# Shaping an antibody Fv against a STAS domain protein

The target is a STAS domain-containing protein from Bacilli: MIKDTAFYTINVNSLKKEVEMEVSGTFTPEKAGAFIEEYTNKVNTINAADFTLRLDCRSLDVVTQQQIPELEKCYALYHESGFKKVVFEIHNNSIVKMQLNRLARKAGLTNVEISEV

The starting binder is an antibody Fv: VH: DVQLQESGPSLVKPSQTLSLTCSVTGDSVGRGIWSWIRKFPGNRLEYMGYVFRFGDTYYNPSLKSRISITRDTSKNQYYLDLNSVTTEDTATYYCANLRKNYWGQGTLVTVSA VL: DIVLTQSPATLSVTPGNSVSLSCRASQSIENYLHWYQQKSHESPRLLIKAATLLMSGIPSRFSGSGSGTDFTLSINSVETEDFGMYFCQQFRSLPYTFGGGTKLEIK

This is the structural model for those sequences.
Amino acid sequence: MIKDTAFYTINVNSLKKEVEMEVSGTFTPEKAGAFIEEYTNKVNTINAADFTLRLDCRSLDVVTQQQIPELEKCYALYHESGFKKVVFEIHNNSIVKMQLNRLARKAGLTNVEISEV
Amino acid sequence: DVQLQESGPSLVKPSQTLSLTCSVTGDSVGRGIWSWIRKFPGNRLEYMGYVFRFGDTYYNPSLKSRISITRDTSKNQYYLDLNSVTTEDTATYYCANLRKNYWGQGTLVTVSA
Amino acid sequence: DIVLTQSPATLSVTPGNSVSLSCRASQSIENYLHWYQQKSHESPRLLIKAATLLMSGIPSRFSGSGSGTDFTLSINSVETEDFGMYFCQQFRSLPYTFGGGTKLEIK
Repeated sequence: MIKDTAFYTINVNSLKKEVEMEVSGTFTPEKAGAFIEEYTNKVNTINAADFTLRLDCRSLDVVTQQQIPELEKCYALYHESGFKKVVFEIHNNSIVKMQLNRLARKAGLTNVEISEV
Repeated sequence: DVQLQESGPSLVKPSQTLSLTCSVTGDSVGRGIWSWIRKFPGNRLEYMGYVFRFGDTYYNPSLKSRISITRDTSKNQYYLDLNSVTTEDTATYYCANLRKNYWGQGTLVTVSA
Repeated sequence: DIVLTQSPATLSVTPGNSVSLSCRASQSIENYLHWYQQKSHESPRLLIKAATLLMSGIPSRFSGSGSGTDFTLSINSVETEDFGMYFCQQFRSLPYTFGGGTKLEIK
């Protein structure tokens, strides 16, 4: 019954000094573990303090109550990585912007930018 | 400054459970990925597994179902339990956060009747 | 599991001379390789990250090269504090694995 709809891309762009990422869909425990492994290993190929993490969140219409725990896990992971800056790219959506900022404050992530495009 | 320190028994009998504690100061075990690594006599190193925030774990298949890694954020500690030990589990055990390059000093555990 | 084979097992050198230590992977690990130094009764010390990135506080006489399956740690003008064990470690996939080590000792 439950289908794995997990999708993510992680691209280290050394010329721009950015890690470009998108994460969406529903993750099984196995797929969540695979994401953590790939993310951690790729970030370990760089000095994250010199890099910006850029997340493409333009497919996000609203943060649901069901999504909050997963996003908190992601924010914790990004905070621990030590990036110079974390940028969330969203469509023009004041509700999503408020939700993402609230989650960043809760996670203690002070170097966050929400970029509306 | 961040410090990791292993503690636990230095001698364990075969078939018992080996239980170690890693005490962390200067950072929170509630964040990041916290690992156990061991070094056998003869200098062979083995990655044992990790615990991550929210209870996610990874265990090396070589340890089968014998291993459990847990944490207690209120004490700022994380733990290794290794069941049904044999003399082949004699090693120096390290706690580590590899991402942040934190290592404990290591603790030698001998498994002997 | 990805097997890392280090050679030589022991390398004897007179201080001041230069050495190279080899690490070979059983399959491509791209640049997902770390080099550690470990002296007696100490924890491992990360020297080189991701095959080539020198860690802060590590002397510039250390350098790393290679990618794919063949990797080299080079030490120019070995100093007495450099003697000890050297391990490579892959982080391309879990379980992470280590090489068997090269012991660097005084000739």

The site is mostly helical. One target helix presents Ile36, Glu37, Thr40, Asn41, Asn44 and Thr45, then leads into a loop at Ile46. A second helical stretch contributes Lys73, Leu77, Glu80 and Ser81. At the outset, the light chain gathers around target Asn41, while the heavy chain mainly covers the second stretch.

All structures and binding effects here are computed, and none is measured. Residues are numbered sequentially along each chain, without an antibody numbering scheme. Each step modifies the baseline, the best design so far, and is compared with it.

## Heavy-chain CDR-H1 and CDR-H3

Step 1 puts serine in place of heavy-chain Gly30 and phenylalanine in place of heavy-chain Arg99. In this variant, the predicted hold on the target is stronger. Position 30 makes no lasting contact with either side chain. Arg99 lies against target Ser81 and hydrogen bonds to its backbone, whereas Phe99 gives up that bond and spreads across target Thr40, Val43, Asn44, Glu80 and Ser81. A ring bridging both helical stretches is the likelier source of the gain, although neither substitution is tested alone. Both enter the baseline.

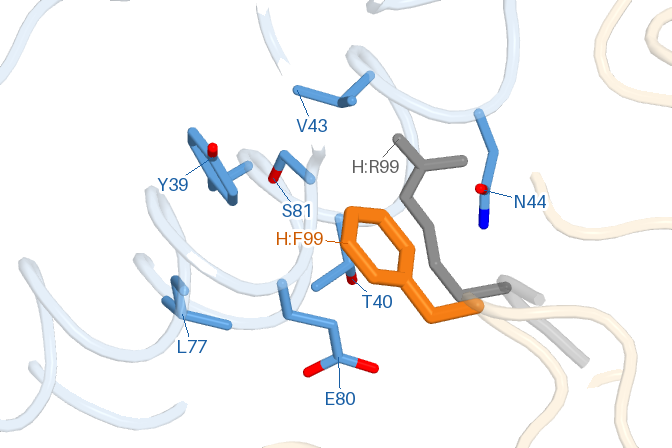
Phenylalanine (orange) in place of heavy-chain Arg99 (gray), with target residues including Thr40, Val43, Asn44, Glu80 and Ser81 (blue). These views use one predicted model apiece and draw its polar contacts as dashes; the text follows the consensus of the predictions, so the two can differ.

## CDR-L1, CDR-L3 and CDR-H1

Step 2 puts arginine in place of light-chain Tyr32. This sequence is predicted to bind more loosely, so the baseline stands. Tyr32 rests against target Asn41, Lys42 and Thr45. Arginine adds a hydrogen bond to Asn41 but leaves Lys42, and light-chain Tyr96 loses its own hydrogen bond to Asn41. Heavy-chain Arg53 also shifts, forming a salt bridge with target Glu72. A flexible cation near a lysine plausibly suits this surface less well than a flat ring does.

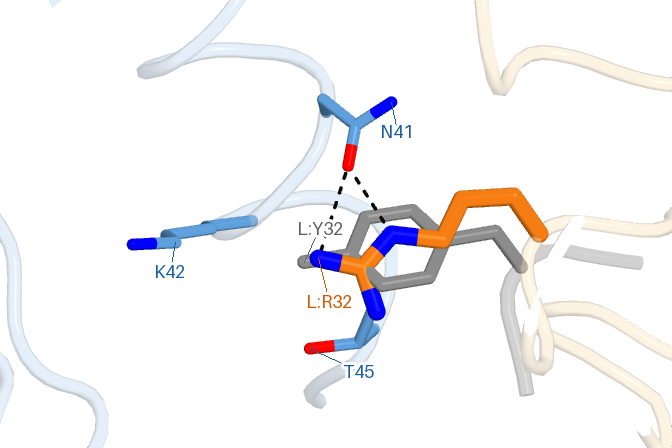
Arginine in place of light-chain Tyr32, with target Asn41, Lys42 and Thr45.

Step 3 introduces tyrosine in place of both heavy-chain Arg31 and light-chain Phe91. Together they make predicted binding far worse, and neither is kept. In the baseline, Arg31 only grazes target His79, while Phe91 covers target Asn41, Asn44 and Thr45 and hydrogen bonds to Asn41 through its backbone. The variant cannot be placed reliably on the target, leaving no new contacts to interpret. Position 91 has more to lose, but this pair cannot separate the effects.

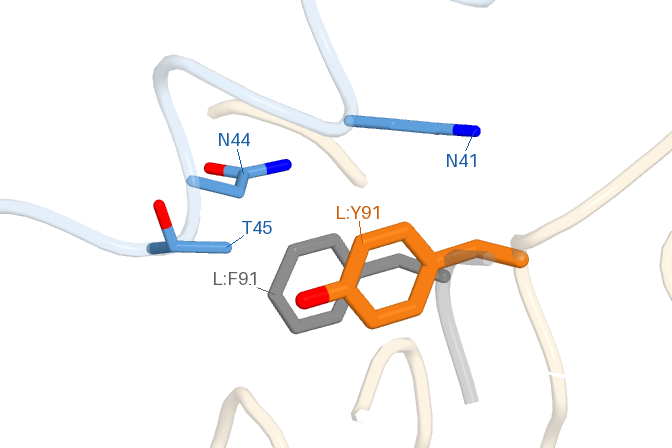
Tyrosine in place of light-chain Phe91, with target Asn41, Asn44 and Thr45.

Step 4 tries leucine in place of heavy-chain Ile33. The modelled hold is essentially unchanged, and isoleucine stays. Ile33 brushes target Ile36, Thr40 and Glu80. Leucine settles more fully against the first two, and heavy-chain Lys100 gains a salt bridge to target Glu80. Extra contacts in a model do not necessarily add up to better predicted binding.

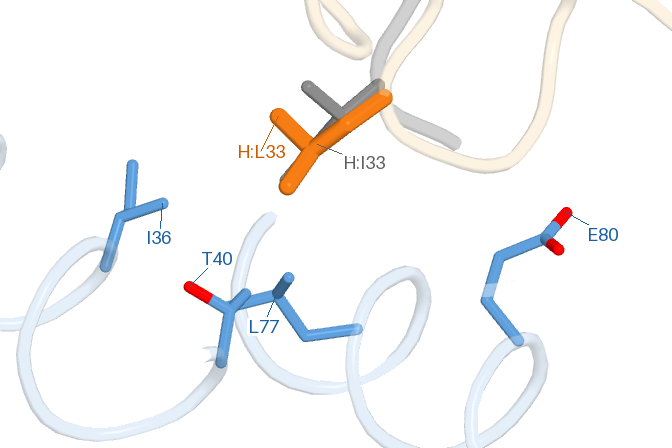
Leucine in place of heavy-chain Ile33, with target Ile36, Thr40, Leu77 and Glu80.

## The heavy chain around target Ile36 and Thr40

Step 5 puts valine in place of heavy-chain Asp56. The sequence is predicted to bind more tightly and becomes the baseline. Aspartate forms a salt bridge with target Lys73, whereas valine merely skims target Gly33. Meanwhile, heavy-chain Ile33 comes to rest on target Thr40. Losing a salt bridge can be affordable, because charged groups pay to shed water as they pair. That saving, or a small adjustment in packing, may explain a gain that valine's own contact does not.

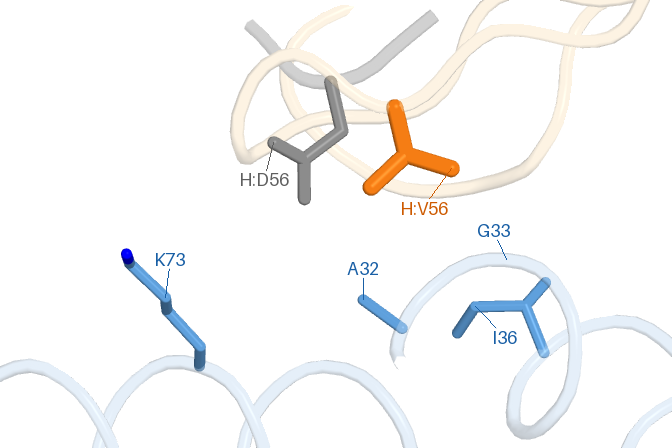
Valine in place of heavy-chain Asp56, with target Ala32, Gly33, Ile36 and Lys73.

Step 6 returns to leucine in place of heavy-chain Ile33, now with heavy-chain Val56 present. It makes no appreciable difference to computed binding and is not kept. Both isomers lie against target Thr40, suggesting that this position accepts either branching pattern in a nonpolar side chain of this size.

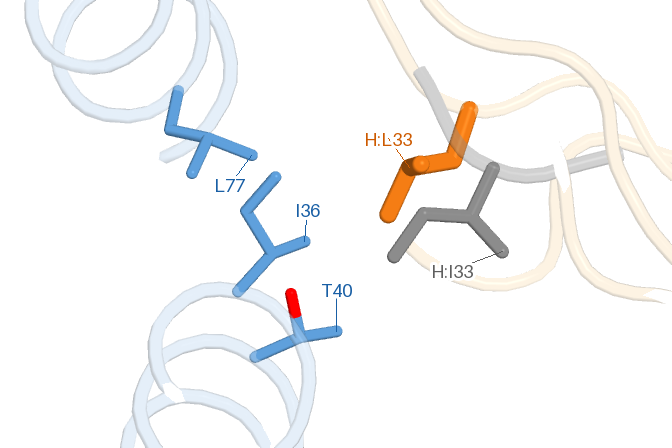
Leucine in place of heavy-chain Ile33, with target Ile36, Thr40 and Leu77.

Step 7 combines tryptophan in place of heavy-chain Phe99 with glutamine in place of light-chain Lys49, a framework residue. The predicted hold is about the same, so the baseline remains. Tryptophan retains target Thr40, Val43 and Ser81 while exchanging Asn44 for Tyr39. Glutamine preserves lysine's hydrogen bond to the backbone of target Ile46 and trades packing against Asn44 for a bond to its backbone. Light-chain Leu53 loses contact with target Ile46. The substitutions may each be neutral, or their effects may cancel.

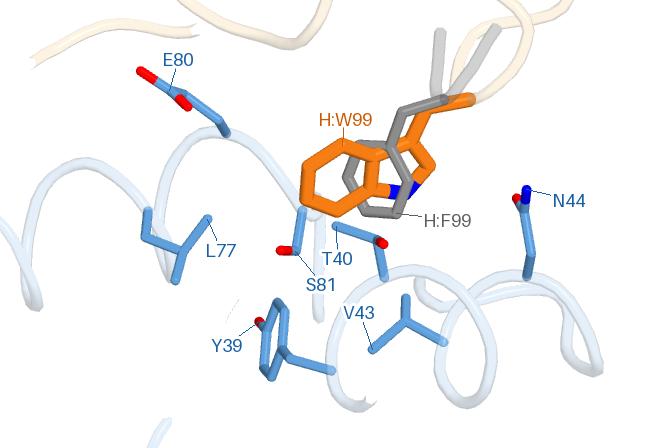
Tryptophan in place of heavy-chain Phe99, with target residues including Tyr39, Thr40, Val43, Asn44 and Ser81.

Step 8 puts arginine in place of heavy-chain Ile33 and glycine in place of heavy-chain Tyr50. This sequence is expected to bind far more loosely and is set aside. Position 33 leaves target Thr40 to form a salt bridge with Glu37 and a hydrogen bond to the backbone of Ile36. Glycine loses tyrosine's faint touch on that same isoleucine.

The neighbours rearrange too. Heavy-chain Arg53 and Phe54 gain contacts, but heavy-chain Phe52 leaves target Ile36, heavy-chain Phe99 leaves target Ser81, and light-chain Leu94 loses its backbone hydrogen bond to target Glu37. Inserting a charge while removing a large ring may disturb how the loops support one another.

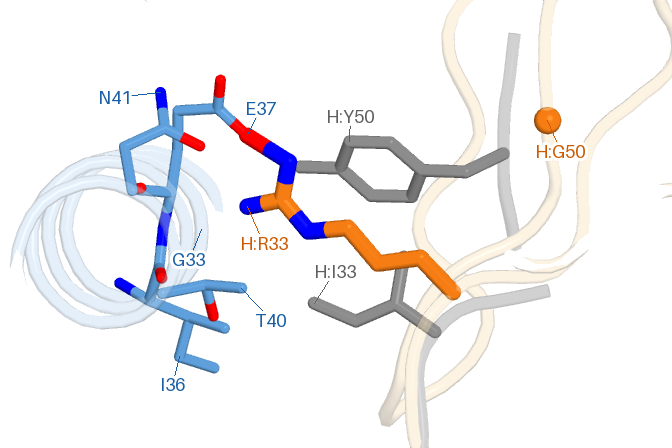
Arginine and glycine in place of heavy-chain Ile33 and Tyr50, respectively, with target Gly33, Ile36, Glu37, Thr40 and Asn41.

## The flanks at target Ile46 and Glu80

Step 9 tries phenylalanine in place of light-chain Leu53. It makes predicted binding worse, so leucine stays. Leu53 leans on Ile46 in the target's loop, while phenylalanine finds no stable contact. The rigid ring presumably cannot adopt the fit that leucine achieves, even though both are hydrophobic.

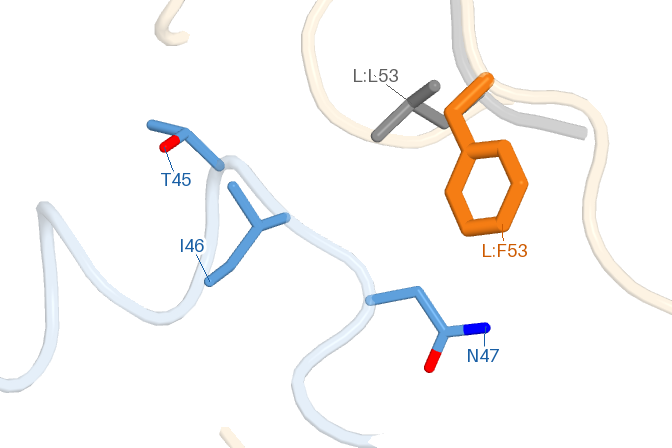
Phenylalanine in place of light-chain Leu53, with target Thr45, Ile46 and Asn47.

Step 10 puts isoleucine in place of heavy-chain Gly32. The computed hold is stronger, and the substitution joins the baseline. Glycine has no persistent contact here. Isoleucine sits against target Ala76 and Glu80 and hydrogen bonds to Glu80 through its backbone, while heavy-chain Val56 now reaches target Ile36. The added side chain probably fills unused space, and replacing glycine may also steady CDR-H1.

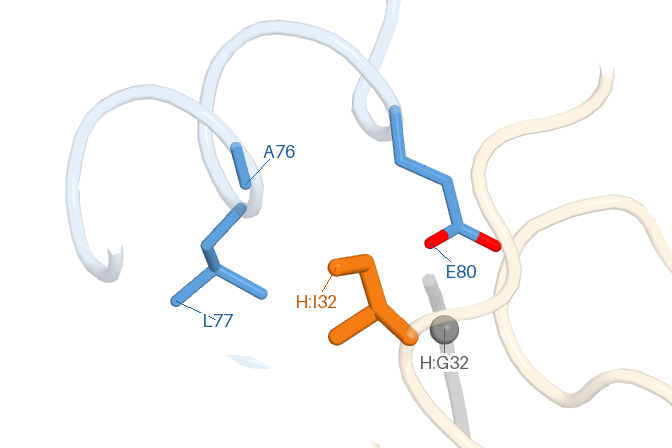
Isoleucine in place of heavy-chain Gly32, with target Ala76, Leu77 and Glu80.

## The light chain along target Glu37 and Asn41

Step 11 pairs arginine in place of light-chain Tyr32 with serine in place of light-chain Leu94. The sequence is predicted to bind far more loosely, and both are dropped. Arginine keeps target Thr45 but replaces the ring's packing against Asn41 with a hydrogen bond. Serine hydrogen bonds to target Glu37, where leucine supplies both packing and a backbone bond. Light-chain Tyr96 also lets go of target Asn41, and heavy-chain Val56 of target Ile36. As in step 2, new polar bonds seem a poor exchange for the existing fit, though serine's share of the loss is unknown.

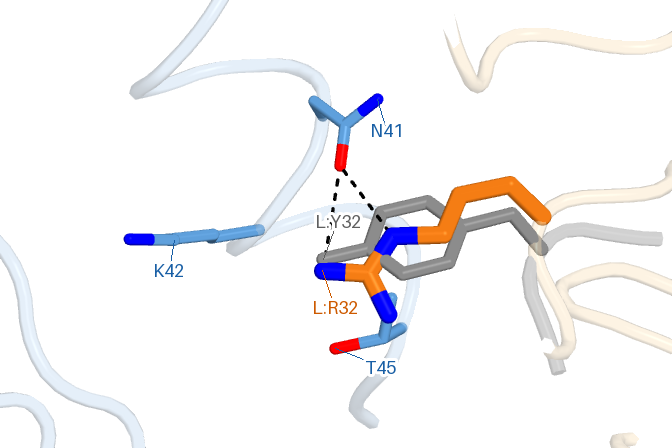
Arginine in place of light-chain Tyr32, with target Asn41, Lys42 and Thr45.

Step 12 puts alanine in place of light-chain His34 and serine in place of light-chain Arg92. The pair makes modelled binding far worse and is not retained. His34 only just reaches target Asn44, and Arg92 hydrogen bonds to target Asn41 through its backbone, as serine could in principle. No dependable arrangement emerges for the variant, so the contacts do not explain the loss. Either original side chain might help support the loops.

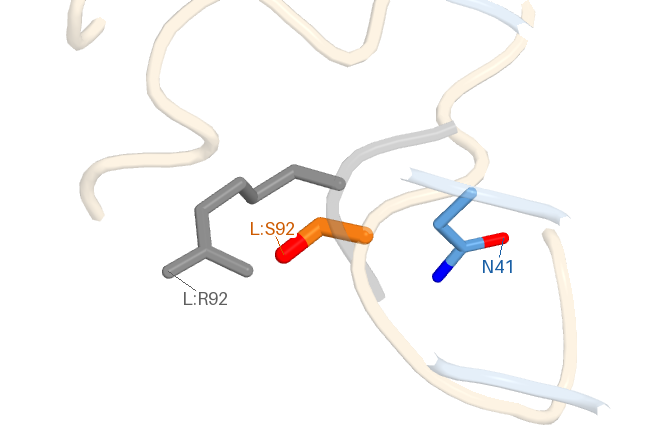
Serine in place of light-chain Arg92, with target Asn41.

Step 13 puts lysine in place of light-chain Ser93 and tyrosine in place of light-chain Leu94. The predicted hold is stronger, and both are carried forward. Position 93 stays marginal, with serine brushing target Glu37 and Asn41 and lysine brushing only Asn41. Tyr94 lies against target Glu37, as leucine does, but without the backbone hydrogen bond.

Elsewhere, heavy-chain Tyr50 now both touches and hydrogen bonds to target Glu37, and heavy-chain Val56 moves from target Ile36 to Pro29. Heavy-chain Ile32 and light-chain Arg92 lose their backbone bonds to the target. Flanking the glutamate with tyrosines from both chains may outweigh these losses, but the credit belongs to the pair of substitutions.

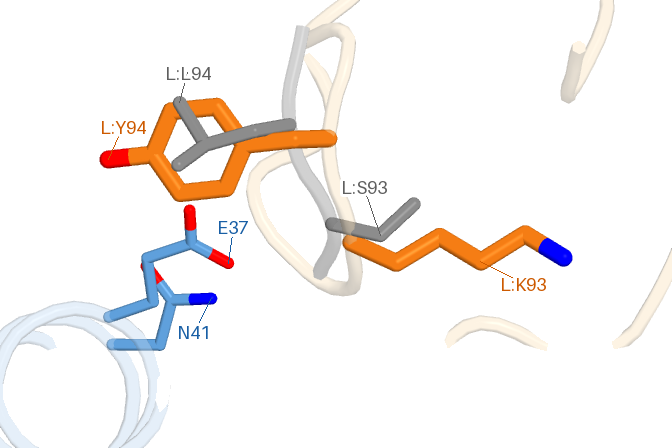
Lysine and tyrosine in place of light-chain Ser93 and Leu94, respectively, with target Glu37 and Asn41.

## CDR-L3 and CDR-H3 around target Asn44

Step 14 tries leucine in place of light-chain Phe91. This sequence is predicted to bind far more loosely, so phenylalanine stays. The ring spans target Asn41, Asn44 and Thr45, whereas the leucine variant has no trustworthy placement. Hydrophobicity alone appears insufficient here, perhaps because a flat face lies better against the target's planar amide groups.

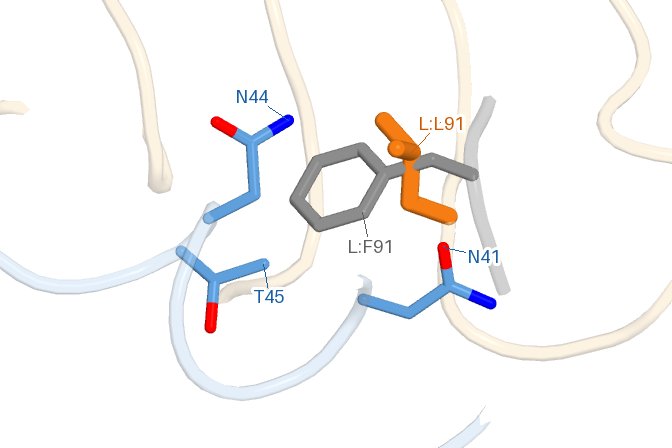
Leucine in place of light-chain Phe91, with target Asn41, Asn44 and Thr45.

Step 15 combines serine in place of heavy-chain Phe99 with threonine in place of light-chain Phe91. They make computed binding far worse, and the baseline stands. Both rings meet target Asn44, with Phe99 also covering target Thr40, Val43 and Ser81, and Phe91 covering Asn41 and Thr45. How the variant sits is uncertain. Small polar side chains would probably hollow out the centre of the interface, although their separate costs are unresolved.

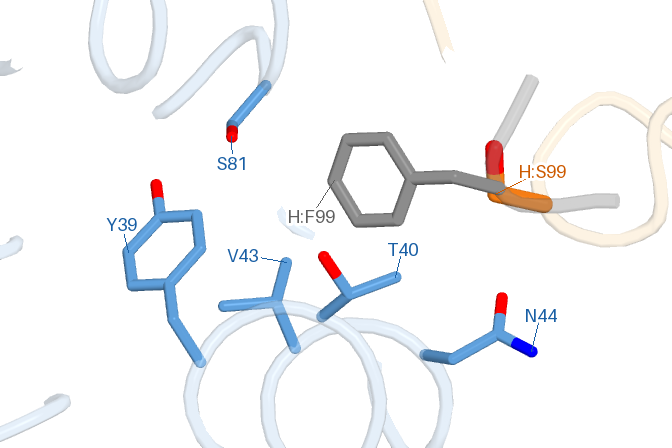
Serine in place of heavy-chain Phe99, with target Tyr39, Thr40, Val43, Asn44 and Ser81.

Step 16 puts lysine in place of heavy-chain Ile33 and tyrosine in place of heavy-chain Phe99. The expected hold is far weaker, and neither is kept. Lysine gives up isoleucine's contact with target Ile36 and only skims Glu37, Thr40 and Asn41. Tyrosine keeps target Thr40 and Asn44 and hydrogen bonds to Ser81, but loses Val43. Packing also lapses between heavy-chain Tyr50 and target Glu37, and between light-chain Tyr96 and target Asn41. As in step 8, a cation at position 33 may be costly, but it is never tested alone.

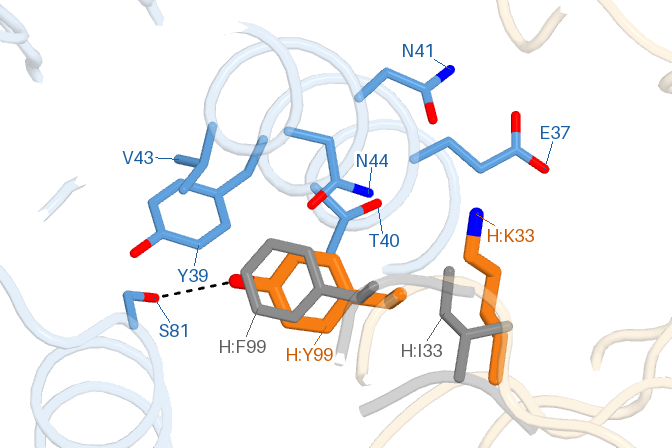
Lysine and tyrosine in place of heavy-chain Ile33 and Phe99, respectively, with target residues including Glu37, Thr40, Val43, Asn44 and Ser81.

Step 17 tries isoleucine in place of light-chain Phe91. The sequence is modelled as binding far more loosely and is set aside. The backbone hydrogen bond to target Asn41 survives, but the packing against Asn41, Asn44 and Thr45 disappears. Heavy-chain Ile33 and Tyr50 also lose their contacts, although light-chain Arg92 regains its backbone bond. This suggests that the value of position 91 lies largely in its side chain.

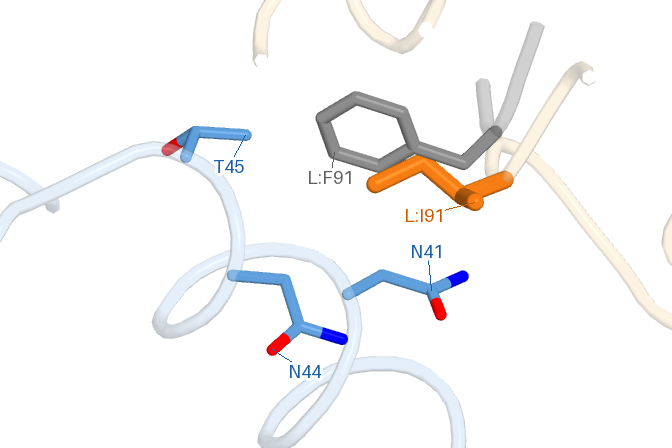
Isoleucine in place of light-chain Phe91, with target Asn41, Asn44 and Thr45.

Step 18 puts tyrosine in place of light-chain Phe91, this time alone. It makes predicted binding far worse and is not adopted. Tyrosine preserves all of phenylalanine's contacts and adds a hydrogen bond to the backbone of target Asn44. Elsewhere, some packing is gained, while light-chain Lys49 leaves target Asn44 and heavy-chain Val56 leaves target Pro29. These shifts do not readily explain so large a loss. The hydroxyl may crowd a snug site or be expensive to bury.

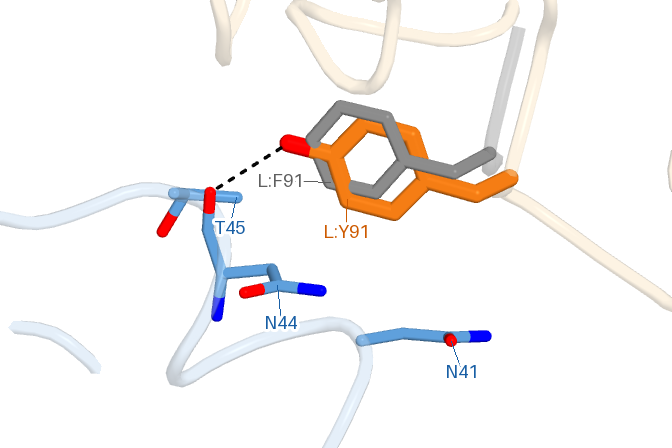
Tyrosine in place of light-chain Phe91, with target Asn41, Asn44 and Thr45.

## The whole interface

The best design overall is the baseline established in step 13: VH: DVQLQESGPSLVKPSQTLSLTCSVTGDSVSRIIWSWIRKFPGNRLEYMGYVFRFGVTYYNPSLKSRISITRDTSKNQYYLDLNSVTTEDTATYYCANLFKNYWGQGTLVTVSA VL: DIVLTQSPATLSVTPGNSVSLSCRASQSIENYLHWYQQKSHESPRLLIKAATLLMSGIPSRFSGSGSGTDFTLSINSVETEDFGMYFCQQFRKYPYTFGGGTKLEIK

It carries heavy-chain Ser30, Ile32, Val56 and Phe99, together with light-chain Lys93 and Tyr94. It is predicted to bind far better than the starting Fv, and its interface is modelled with confidence.

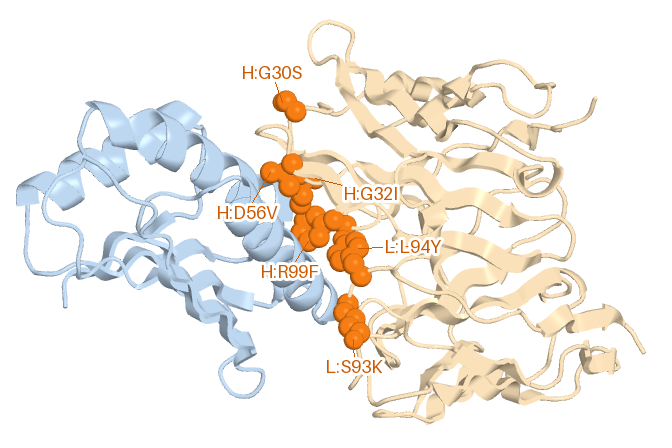
The whole final complex, with the target pale blue, the binder pale orange and the side chains that differ from the start as orange spheres.

The predictions favor an aromatic centre laid across the target helix from Thr40 to Thr45. Light-chain position 91 is the clearest case: it calls for phenylalanine, since leucine, isoleucine and tyrosine each sharply weaken predicted binding. Heavy-chain position 99 also suits phenylalanine, with tryptophan apparently tolerated, although all the evidence there comes from paired substitutions.

Around that centre, the predictions favor light-chain Tyr32 and Tyr96 at target Asn41, and light-chain Tyr94, introduced with Lys93, joining heavy-chain Tyr50 at target Glu37. Aliphatic side chains suit the surroundings: isoleucine at heavy-chain 32, isoleucine or leucine at heavy-chain 33, valine at heavy-chain 56 and leucine at light-chain 53.

They argue against arginine at light-chain 32 and phenylalanine at light-chain 53. More tentatively, they discourage a positive charge at heavy-chain 33 and the joint shrinking of light-chain His34 and Arg92. Although this target surface is rich in polar residues, the predictions generally favor close, well-shaped packing over an extra hydrogen bond or salt bridge.